# Shaping an antibody Fv against an Asp23/Gls24 family protein

A loop tyrosine, offering both an aromatic face and a hydrogen-bonding hydroxyl, is the most distinctive residue of this site. It belongs to a bacterial envelope stress response protein of the Asp23/Gls24 family, and the site also takes in a strand and part of a helix. All structures and binding effects described here are model predictions, not experimental findings.

Target sequence: MQKEESRTDLGTISIHKNVIASVASLAACEIDGVKRIGGDFKTGLLEFVGKKAYFAIKVQIDKNEEVNVDIPLVIKYGYNIPEVANKVQENVRRALEKMTDVLIKDINISVQGIEKA

Starting Fv: VH: EVQLQESGPSLVKPSQTLSLTCSVTGDSITSDVWSWIRKFPGNKLEYMGYIDFDGGTYYHPSLKSRISITRDTSKNQYYLQLNSVTTEDTATYYCASMDDGVWGAGTTVTVSS VL: DIVLTQSPATLSVTPGDSVSLSCRASQSILNVLHWYQQKSHESPRLLIKYASQSASGIPSRFSGSGSGTDFTLSINSVETEDFGMYFCQQIYTENPTFGGGTKLEIK

Co-folded model of the target and the binder:
Amino acid sequence: MQKEESRTDLGTISIHKNVIASVASLAACEIDGVKRIGGDFKTGLLEFVGKKAYFAIKVQIDKNEEVNVDIPLVIKYGYNIPEVANKVQENVRRALEKMTDVLIKDINISVQGIEKA
Amino acid sequence: EVQLQESGPSLVKPSQTLSLTCSVTGDSITSDVWSWIRKFPGNKLEYMGYIDFDGGTYYHPSLKSRISITRDTSKNQYYLQLNSVTTEDTATYYCASMDDGVWGAGTTVTVSS
Amino acid sequence: DIVLTQSPATLSVTPGDSVSLSCRASQSILNVLHWYQQKSHESPRLLIKYASQSASGIPSRFSGSGSGTDFTLSINSVETEDFGMYFCQQIYTENPTFGGGTKLEIK
Repeated sequence: MQKEESRTDLGTISIHKNVIASVASLAACEIDGVKRIGGDFKTGLLEFVGKKAYFAIKVQIDKNEEVNVDIPLVIKYGYNIPEVANKVQENVRRALEKMTDVLIKDINISVQGIEKA
Repeated sequence: EVQLQESGPSLVKPSQTLSLTCSVTGDSITSDVWSWIRKFPGNKLEYMGYIDFDGGTYYHPSLKSRISITRDTSKNQYYLQLNSVTTEDTATYYCASMDDGVWGAGTTVTVSS
Repeated sequence: DIVLTQSPATLSVTPGDSVSLSCRASQSILNVLHWYQQKSHESPRLLIKYASQSASGIPSRFSGSGSGTDFTLSINSVETEDFGMYFCQQIYTENPTFGGGTKLEIK
């Protein structure tokens, strides 16, 4: 196919964005010290259970077709924030690199709150 | 509404132990992380340590050999003990809630012969 | 220890002016930075948490921004009750530290 160049690619990339965010959310939540993915959605959306937590994760594709992922976290009290952030970055990168044809550039962590476990 | 109040001596002699009490009202001592912070002459703030929800403690490495933070949940109070004080421990001491960011009024302690 | 360097040390302004206070960290602390205000003979008051979240009851003229190493507290249209000391604090590491403070004073 002569690509309908950016639209076909953008459509494919858009589908992958939802999958990327979902995989990143699950991988982040596997790390001890992560209480949940936190976001700046309205209260109803932020409290939406389970399958939609990844809405708070932002996925961006740059000029070089490399993926940037921004992950807002709510962290449990008593955990070392640098260690949690590093483990999240490593686990998310590992999980995303198993996906075919995804080039990961940056995985950025922010802290939205620290809460009791 | 959470309120904190420090109490204890205003004068302590060198080599003695400084003991302070923080009385907490408006919240349970077991529902937050509670800190001790001090302000030296010249407006320098130093985070001394905390006691968490379960009674676990953290202490600043420079103080670790001589600091103790404890609590009494039945009195809703937590305590600072600083051993072997010197004149360099002269400061205003604050207790504070980490989650709410609420501080007590502070108590000034002078270490002098 | 993470060193927080606040600038300027003193800022002289007239009520109604808008100002920005800087806090620079010696290494990245993500966004894990709080801002406090302390007026004479008062306890510190939390203004901003996690770089940009307003604390409860804080006037909207106070706002925070930044991440990584460079952080800013902005006060839009300073009021007479705003004069005092402003401190930044990081809780990114297990050893929280404070900046040296900025004194906001009347011109």

The prefixes H: and L: mark the antibody's heavy and light chains, and residues without a prefix belong to the target. Numbering is sequential along each chain and follows no antibody scheme.

In the starting model, H:V33 and H:F53 rest against the tyrosine, Y77, and H:F53 also reaches K116. The light chain follows the strand from I109 to I114, where L:N31, L:Y50 and L:Q53 form hydrogen bonds to the target's backbone. L:Y92 lies on the helix residues I81 and P82, and L:E94 hydrogen-bonds to N80.

Each design makes one change to the parent sequence, the best so far, and is compared with it.

## The CDR3 loops

Design 1 changes M to Y at position H:98, which is predicted to be severely damaging. The methionine only grazes Y77, and with tyrosine the model finds no reliable binding arrangement. A rigid ring may be hard to fit into this version of CDR-H3, though there are no contacts to confirm it.

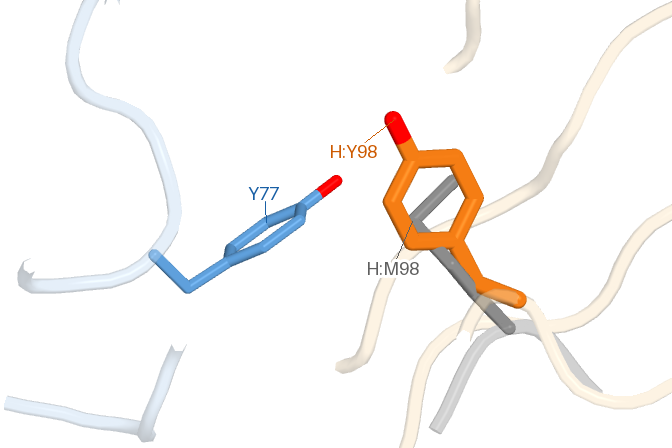
M to Y at H:98 beside Y77, with the old side chain in gray, the new one in orange and the target in blue, as in all close-ups. In every panel, a dashed line is a polar contact in that particular model; the discussion ignores those that don't recur across predictions.

Design 2 changes Y to F at position L:92, and predicted binding is much weaker. The tyrosine covers I81 and P82, whereas the phenylalanine variant cannot be placed with confidence. Only a hydroxyl is removed, and it has no evident hydrogen bond to the target, so the contacts leave the loss unexplained.

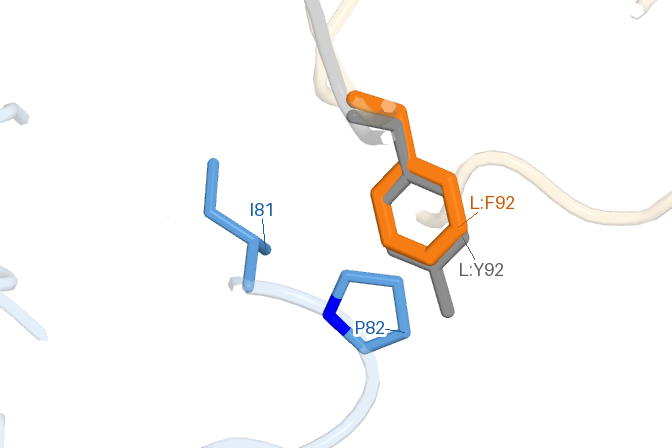
Y to F at L:92, with target I81 and P82.

## The heavy chain around Y77, and CDR-L1

Design 3 changes D to N at position H:52 and is predicted to bind more tightly. Neither residue touches the target consistently, but H:D99 now packs against Y77. The effect is probably indirect: exchanging a carboxylate for a neutral amide may let the neighboring loops settle closer to the tyrosine. H:N52 joins the parent sequence.

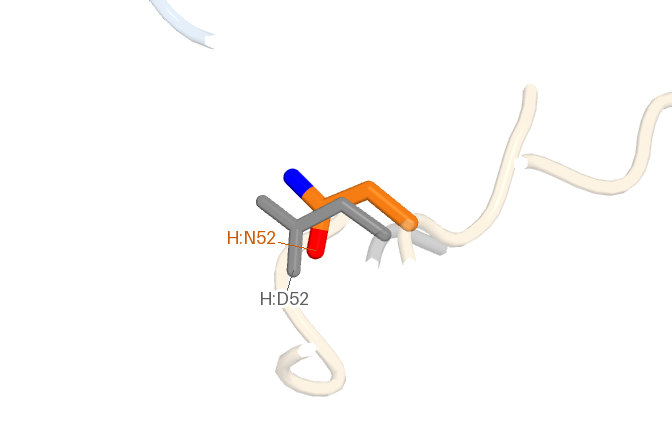
D to N at H:52, with no target residue near enough to be drawn.

Design 4 makes the M to Y change at position H:98 in this new parent, and it is predicted to destabilize the complex. The ring makes fuller contact with Y77 than methionine does, but L:Y50 loses its packing against I114. A gain on one chain seems to come at the other's expense. The parent keeps its methionine.

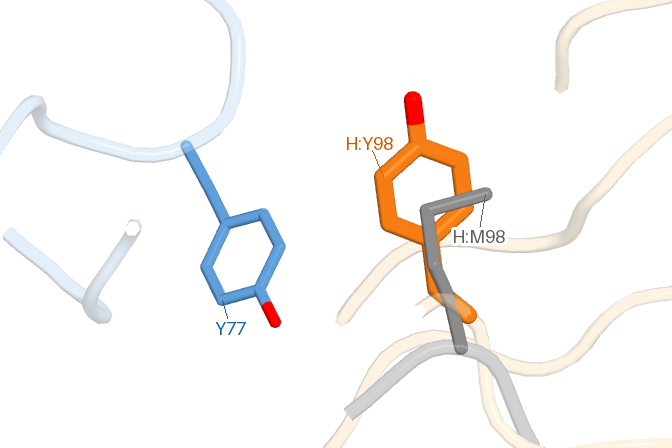
M to Y at H:98, next to target Y77.

In design 5, N to K at position L:31 is predicted to be highly damaging. The asparagine lies against S110 and V111 and hydrogen-bonds to the V111 backbone, while lysine yields no dependable model of the complex. A short amide suits the edge of a strand, and a long, charged side chain probably cannot reproduce that close fit.

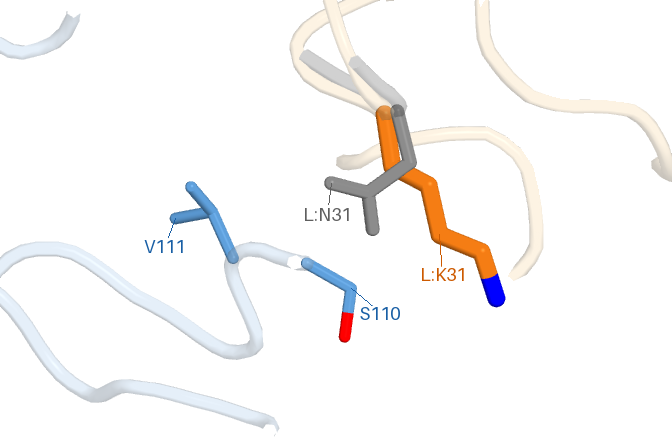
N to K at L:31 near S110 and V111, with the variant laid onto the parent's pose.

Design 6, with F to Q at position H:53, is predicted to bind far more weakly. Phenylalanine touches both Y77 and K116, but glutamine retains only Y77. A flat ring can lie against both another ring and the hydrocarbon stem of a lysine, which a flexible polar side chain presumably does less well.

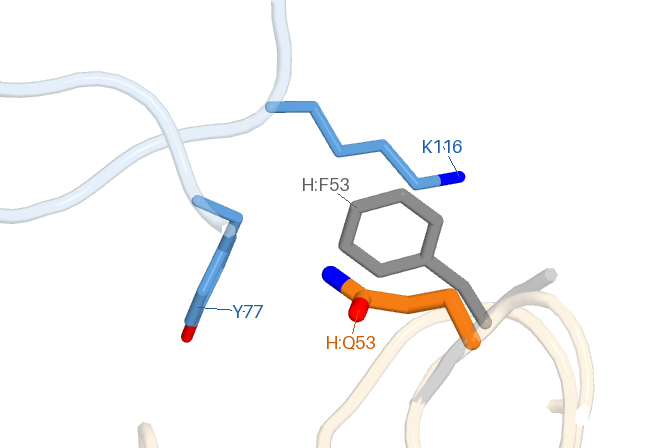
F to Q at H:53, with target Y77 and K116.

Design 7 changes F to Y at position H:53 and is predicted to be tolerated, with essentially no difference in binding. Tyrosine keeps both contacts, which supports the idea that the ring is what counts. Its hydroxyl brings no evident benefit, and the parent retains phenylalanine.

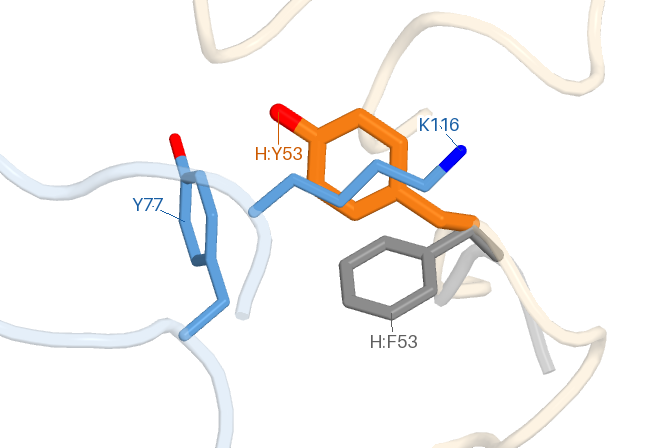
F to Y at H:53, with target Y77 and K116.

For design 8, V to W at position H:33, predicted binding is much weaker. Valine sits directly against Y77, and with tryptophan no convincing complex emerges. The likely cause is crowding, since a space that suits a small branched side chain may not hold a double ring.

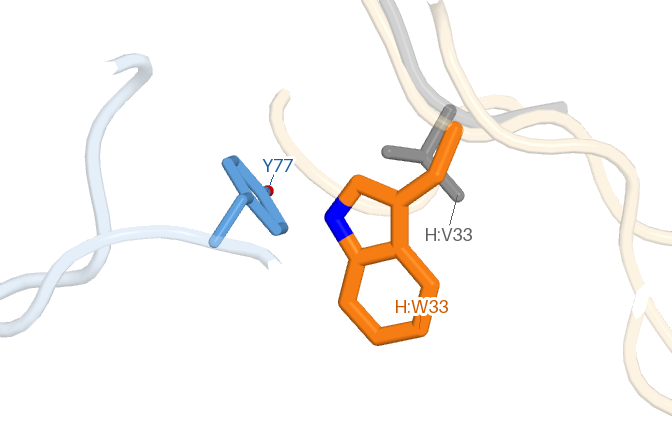
V to W at H:33 beside Y77, with the variant laid onto the parent's pose.

## CDR-L3 at the helix

Design 9 returns to Y to F at position L:92, now with H:N52 present, and the change is predicted to be damaging. Phenylalanine still covers I81 and P82, and the backbone of H:T30 even gains a hydrogen bond to K116. These contacts do not account for the decline, and tyrosine stays.

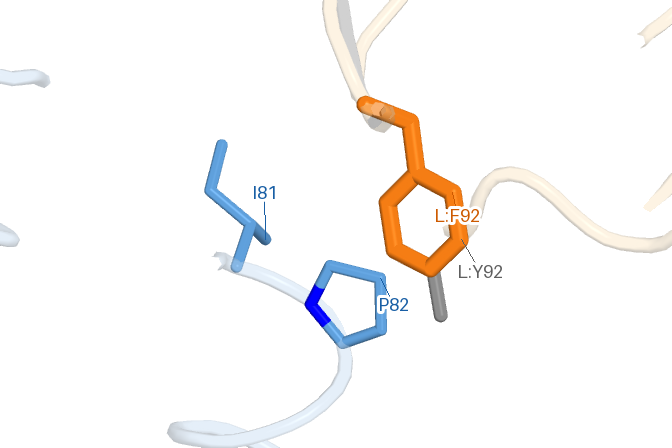
Y to F at L:92, beside target I81 and P82.

Design 10 changes I to L at position L:91 and is predicted to bind more weakly. Isoleucine brushes I81 and I114, whereas leucine brushes only I81. The two side chains are the same size, so the position of the branch may matter, either for reaching I114 or for supporting the loop.

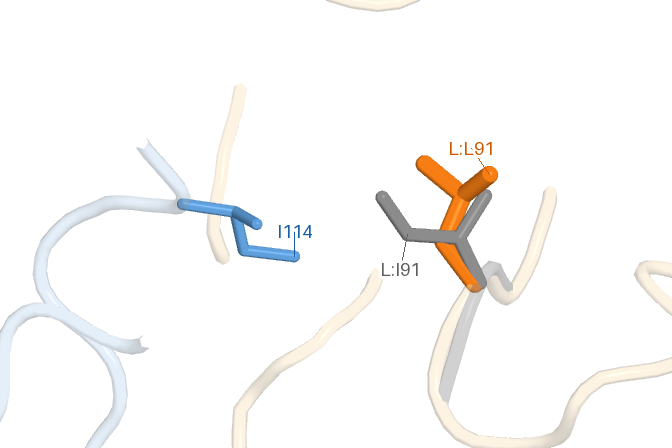
I to L at L:91, with target I114.

## CDR-H2 and CDR-H3 at the tyrosine

In design 11, F to P at position H:53 is predicted to destabilize the complex. Proline still touches Y77 and K116, and H:D32 gains a hydrogen bond to Y77. However, packing is lost between H:D99 and Y77 and between L:Y50 and I114. Proline's smaller surface and constrained backbone may shift the way the whole Fv sits.

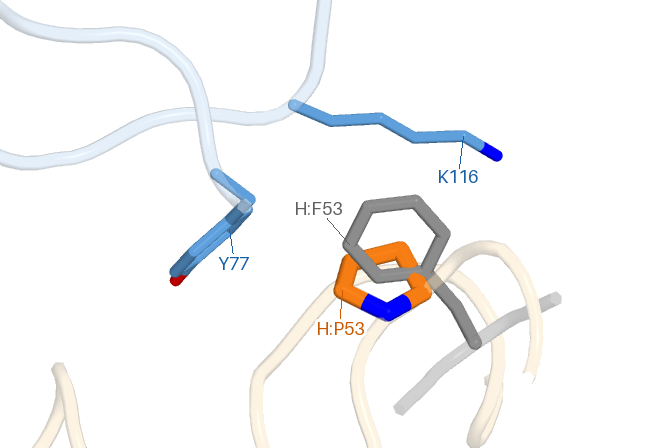
F to P at H:53, with target Y77 and K116.

Design 12 changes D to F at position H:99, which is predicted to be advantageous. Aspartate packs on Y77 and hydrogen-bonds to it. Phenylalanine gives up that bond but spans Y77 and I114, while H:N52 now both touches and hydrogen-bonds to Y77. L:L30 loses contact with I109.

A nonpolar ring plausibly suits the surface between a tyrosine and an isoleucine better than a carboxylate does, especially when another residue supplies the polar partner. The parent sequence now carries H:N52 and H:F99.

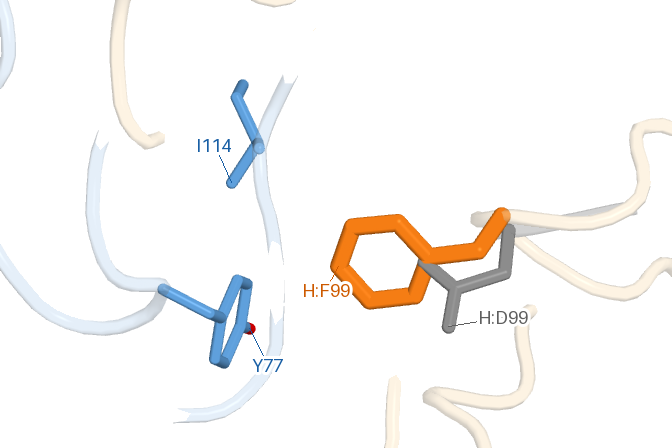
D to F at H:99, with target Y77 and I114.

## CDR-L3 near N80 and P82

Design 13, Y to R at position L:92, is predicted to be severely damaging. The tyrosine's packing on I81 and P82 gives way to a complex that cannot be modelled reliably. Both target residues are nonpolar, so a flexible, charged arginine is probably a poor substitute for a ring.

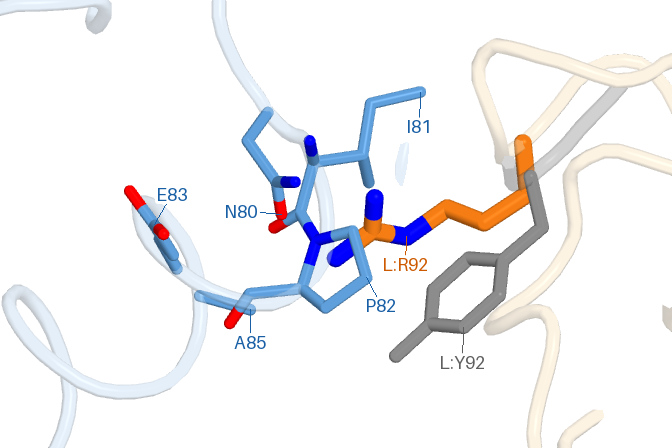
Y to R at L:92 near N80, I81, P82, E83 and A85, with the variant laid onto the parent's pose.

Design 14 changes E to Q at position L:94, and predicted binding is about the same. The hydrogen bond to N80 seen in the starting model is no longer persistent in this parent, and glutamine makes no lasting contact either. The charge here appears to matter little, and glutamate is retained.

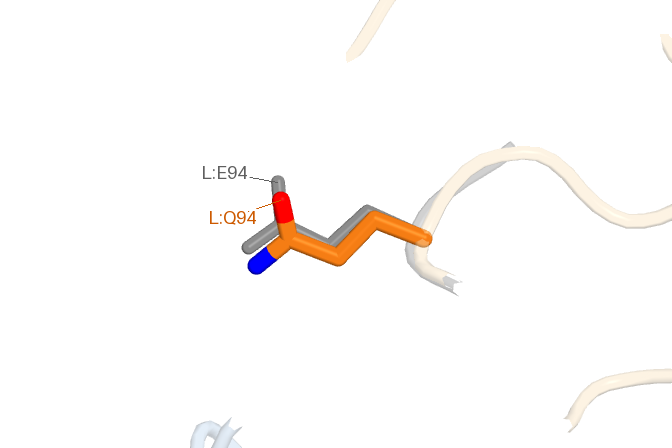
E to Q at L:94, with no target residue near enough to be drawn.

## The heavy chain between Y77 and K116

Design 15 repeats F to Q at position H:53, this time alongside H:F99, and is predicted to bind much more weakly. Glutamine loses K116 and scarcely reaches Y77, and the hydrogen bond from H:N52 to Y77 disappears. L:L30 regains I109 and L:E94 regains its bond to N80, but these do not compensate. The ring at H:99 evidently cannot stand in for the one at H:53.

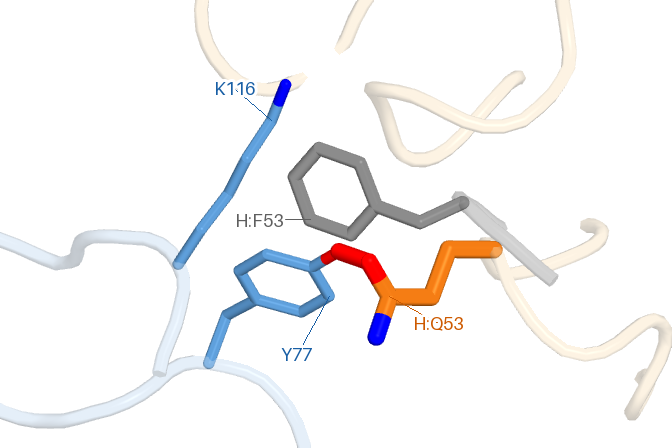
F to Q at H:53, beside target Y77 and K116.

Design 16 introduces M to Y at position H:98 next to H:F99, and it is predicted to stabilize the complex. Tyrosine packs against Y77 where methionine only skims it. H:F99 gains contacts with E115 and K116, and the backbone of H:S31 forms a hydrogen bond to K116. H:Y98 is carried forward.

The same change is predicted to be damaging in design 4, whose parent differs only in having aspartate at H:99. The value of the tyrosine therefore depends on its neighbor. Perhaps the two rings together seat CDR-H3 against the target without disturbing L:Y50.

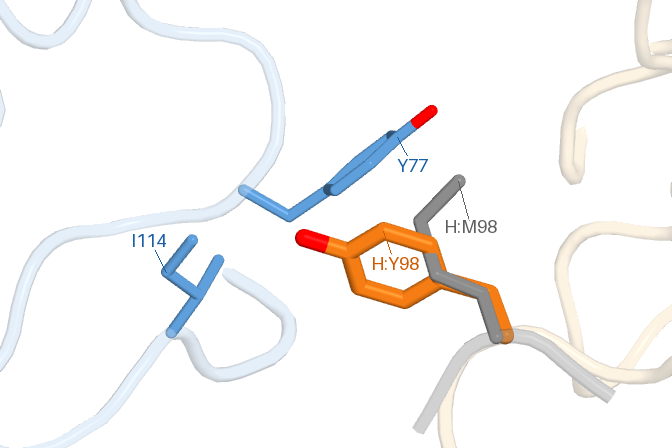
M to Y at H:98, with target Y77 and I114.

## The ring over I81 and P82

In design 17, Y to F at position L:92 is predicted to be tolerated, leaving binding about level. Both rings cover I81 and P82. Set beside designs 2 and 9, this suggests that the hydroxyl matters less once the heavy chain is better anchored, although the contacts do not show why. The parent keeps tyrosine.

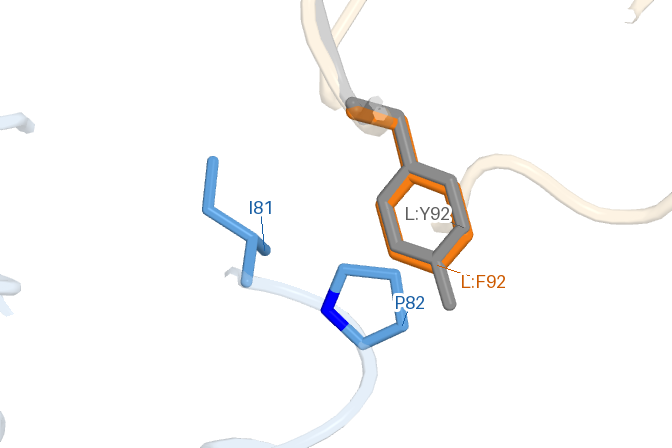
Y to F at L:92, against target I81 and P82.

Design 18 changes Y to H at position L:92, and predicted binding is weaker. Histidine keeps the contact with P82 but loses I81. Its smaller, more polar ring seems unable to cover both residues, so the change is not kept.

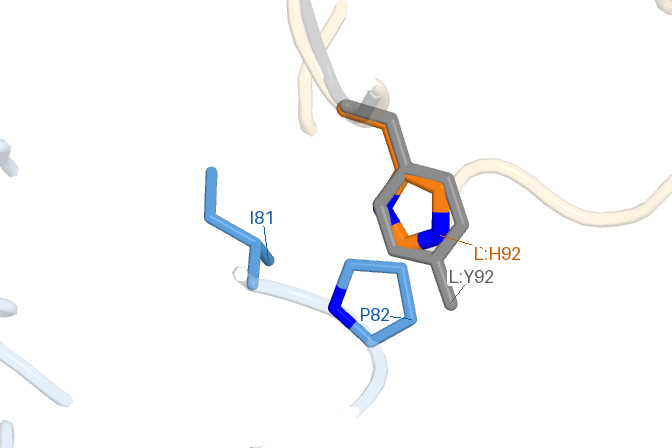
Y to H at L:92, with target I81 and P82.

## The resulting interface

The best sequence is design 16, which combines D to N at H:52, M to Y at H:98 and D to F at H:99 with an unchanged light chain. It is predicted to bind far more tightly than the starting Fv, and its interface is modelled with confidence.

Final Fv: VH: EVQLQESGPSLVKPSQTLSLTCSVTGDSITSDVWSWIRKFPGNKLEYMGYINFDGGTYYHPSLKSRISITRDTSKNQYYLQLNSVTTEDTATYYCASYFDGVWGAGTTVTVSS VL: DIVLTQSPATLSVTPGDSVSLSCRASQSILNVLHWYQQKSHESPRLLIKYASQSASGIPSRFSGSGSGTDFTLSINSVETEDFGMYFCQQIYTENPTFGGGTKLEIK

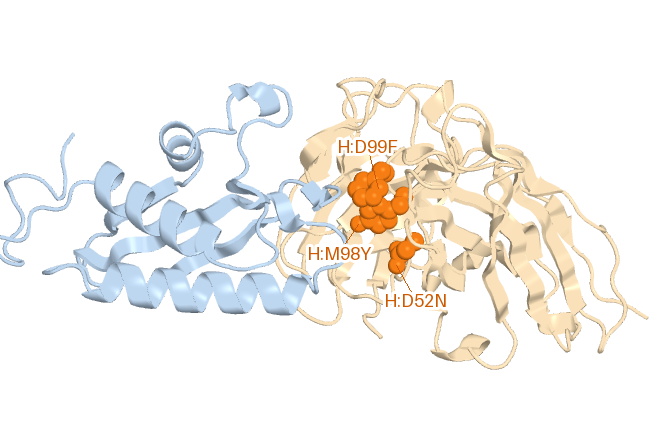
The whole final complex, with the target in pale blue, the binder in pale orange and side chains that differ from the start as orange spheres.

The predictions favor surrounding Y77 with aromatic and nonpolar side chains, plus one polar partner. That means a compact valine at H:33, a hydrogen-bonding asparagine at H:52, and phenylalanine or tyrosine at H:53 to bridge to K116. In CDR-H3 they favor phenylalanine at H:99, with tyrosine at H:98 only once that phenylalanine is present.

Along the strand, the favored design keeps the backbone hydrogen bonds from L:N31, L:Y50 and L:Q53, although only L:31 is probed by a change. Over I81 and P82, the predictions prefer a six-membered aromatic ring at L:92, with tyrosine the most dependable, and isoleucine beside it at L:91. L:94 accepts glutamate or glutamine.

The changes to avoid, by these predictions, are a bulky tryptophan at H:33, glutamine or proline at H:53, lysine at L:31, leucine at L:91, and arginine or histidine at L:92.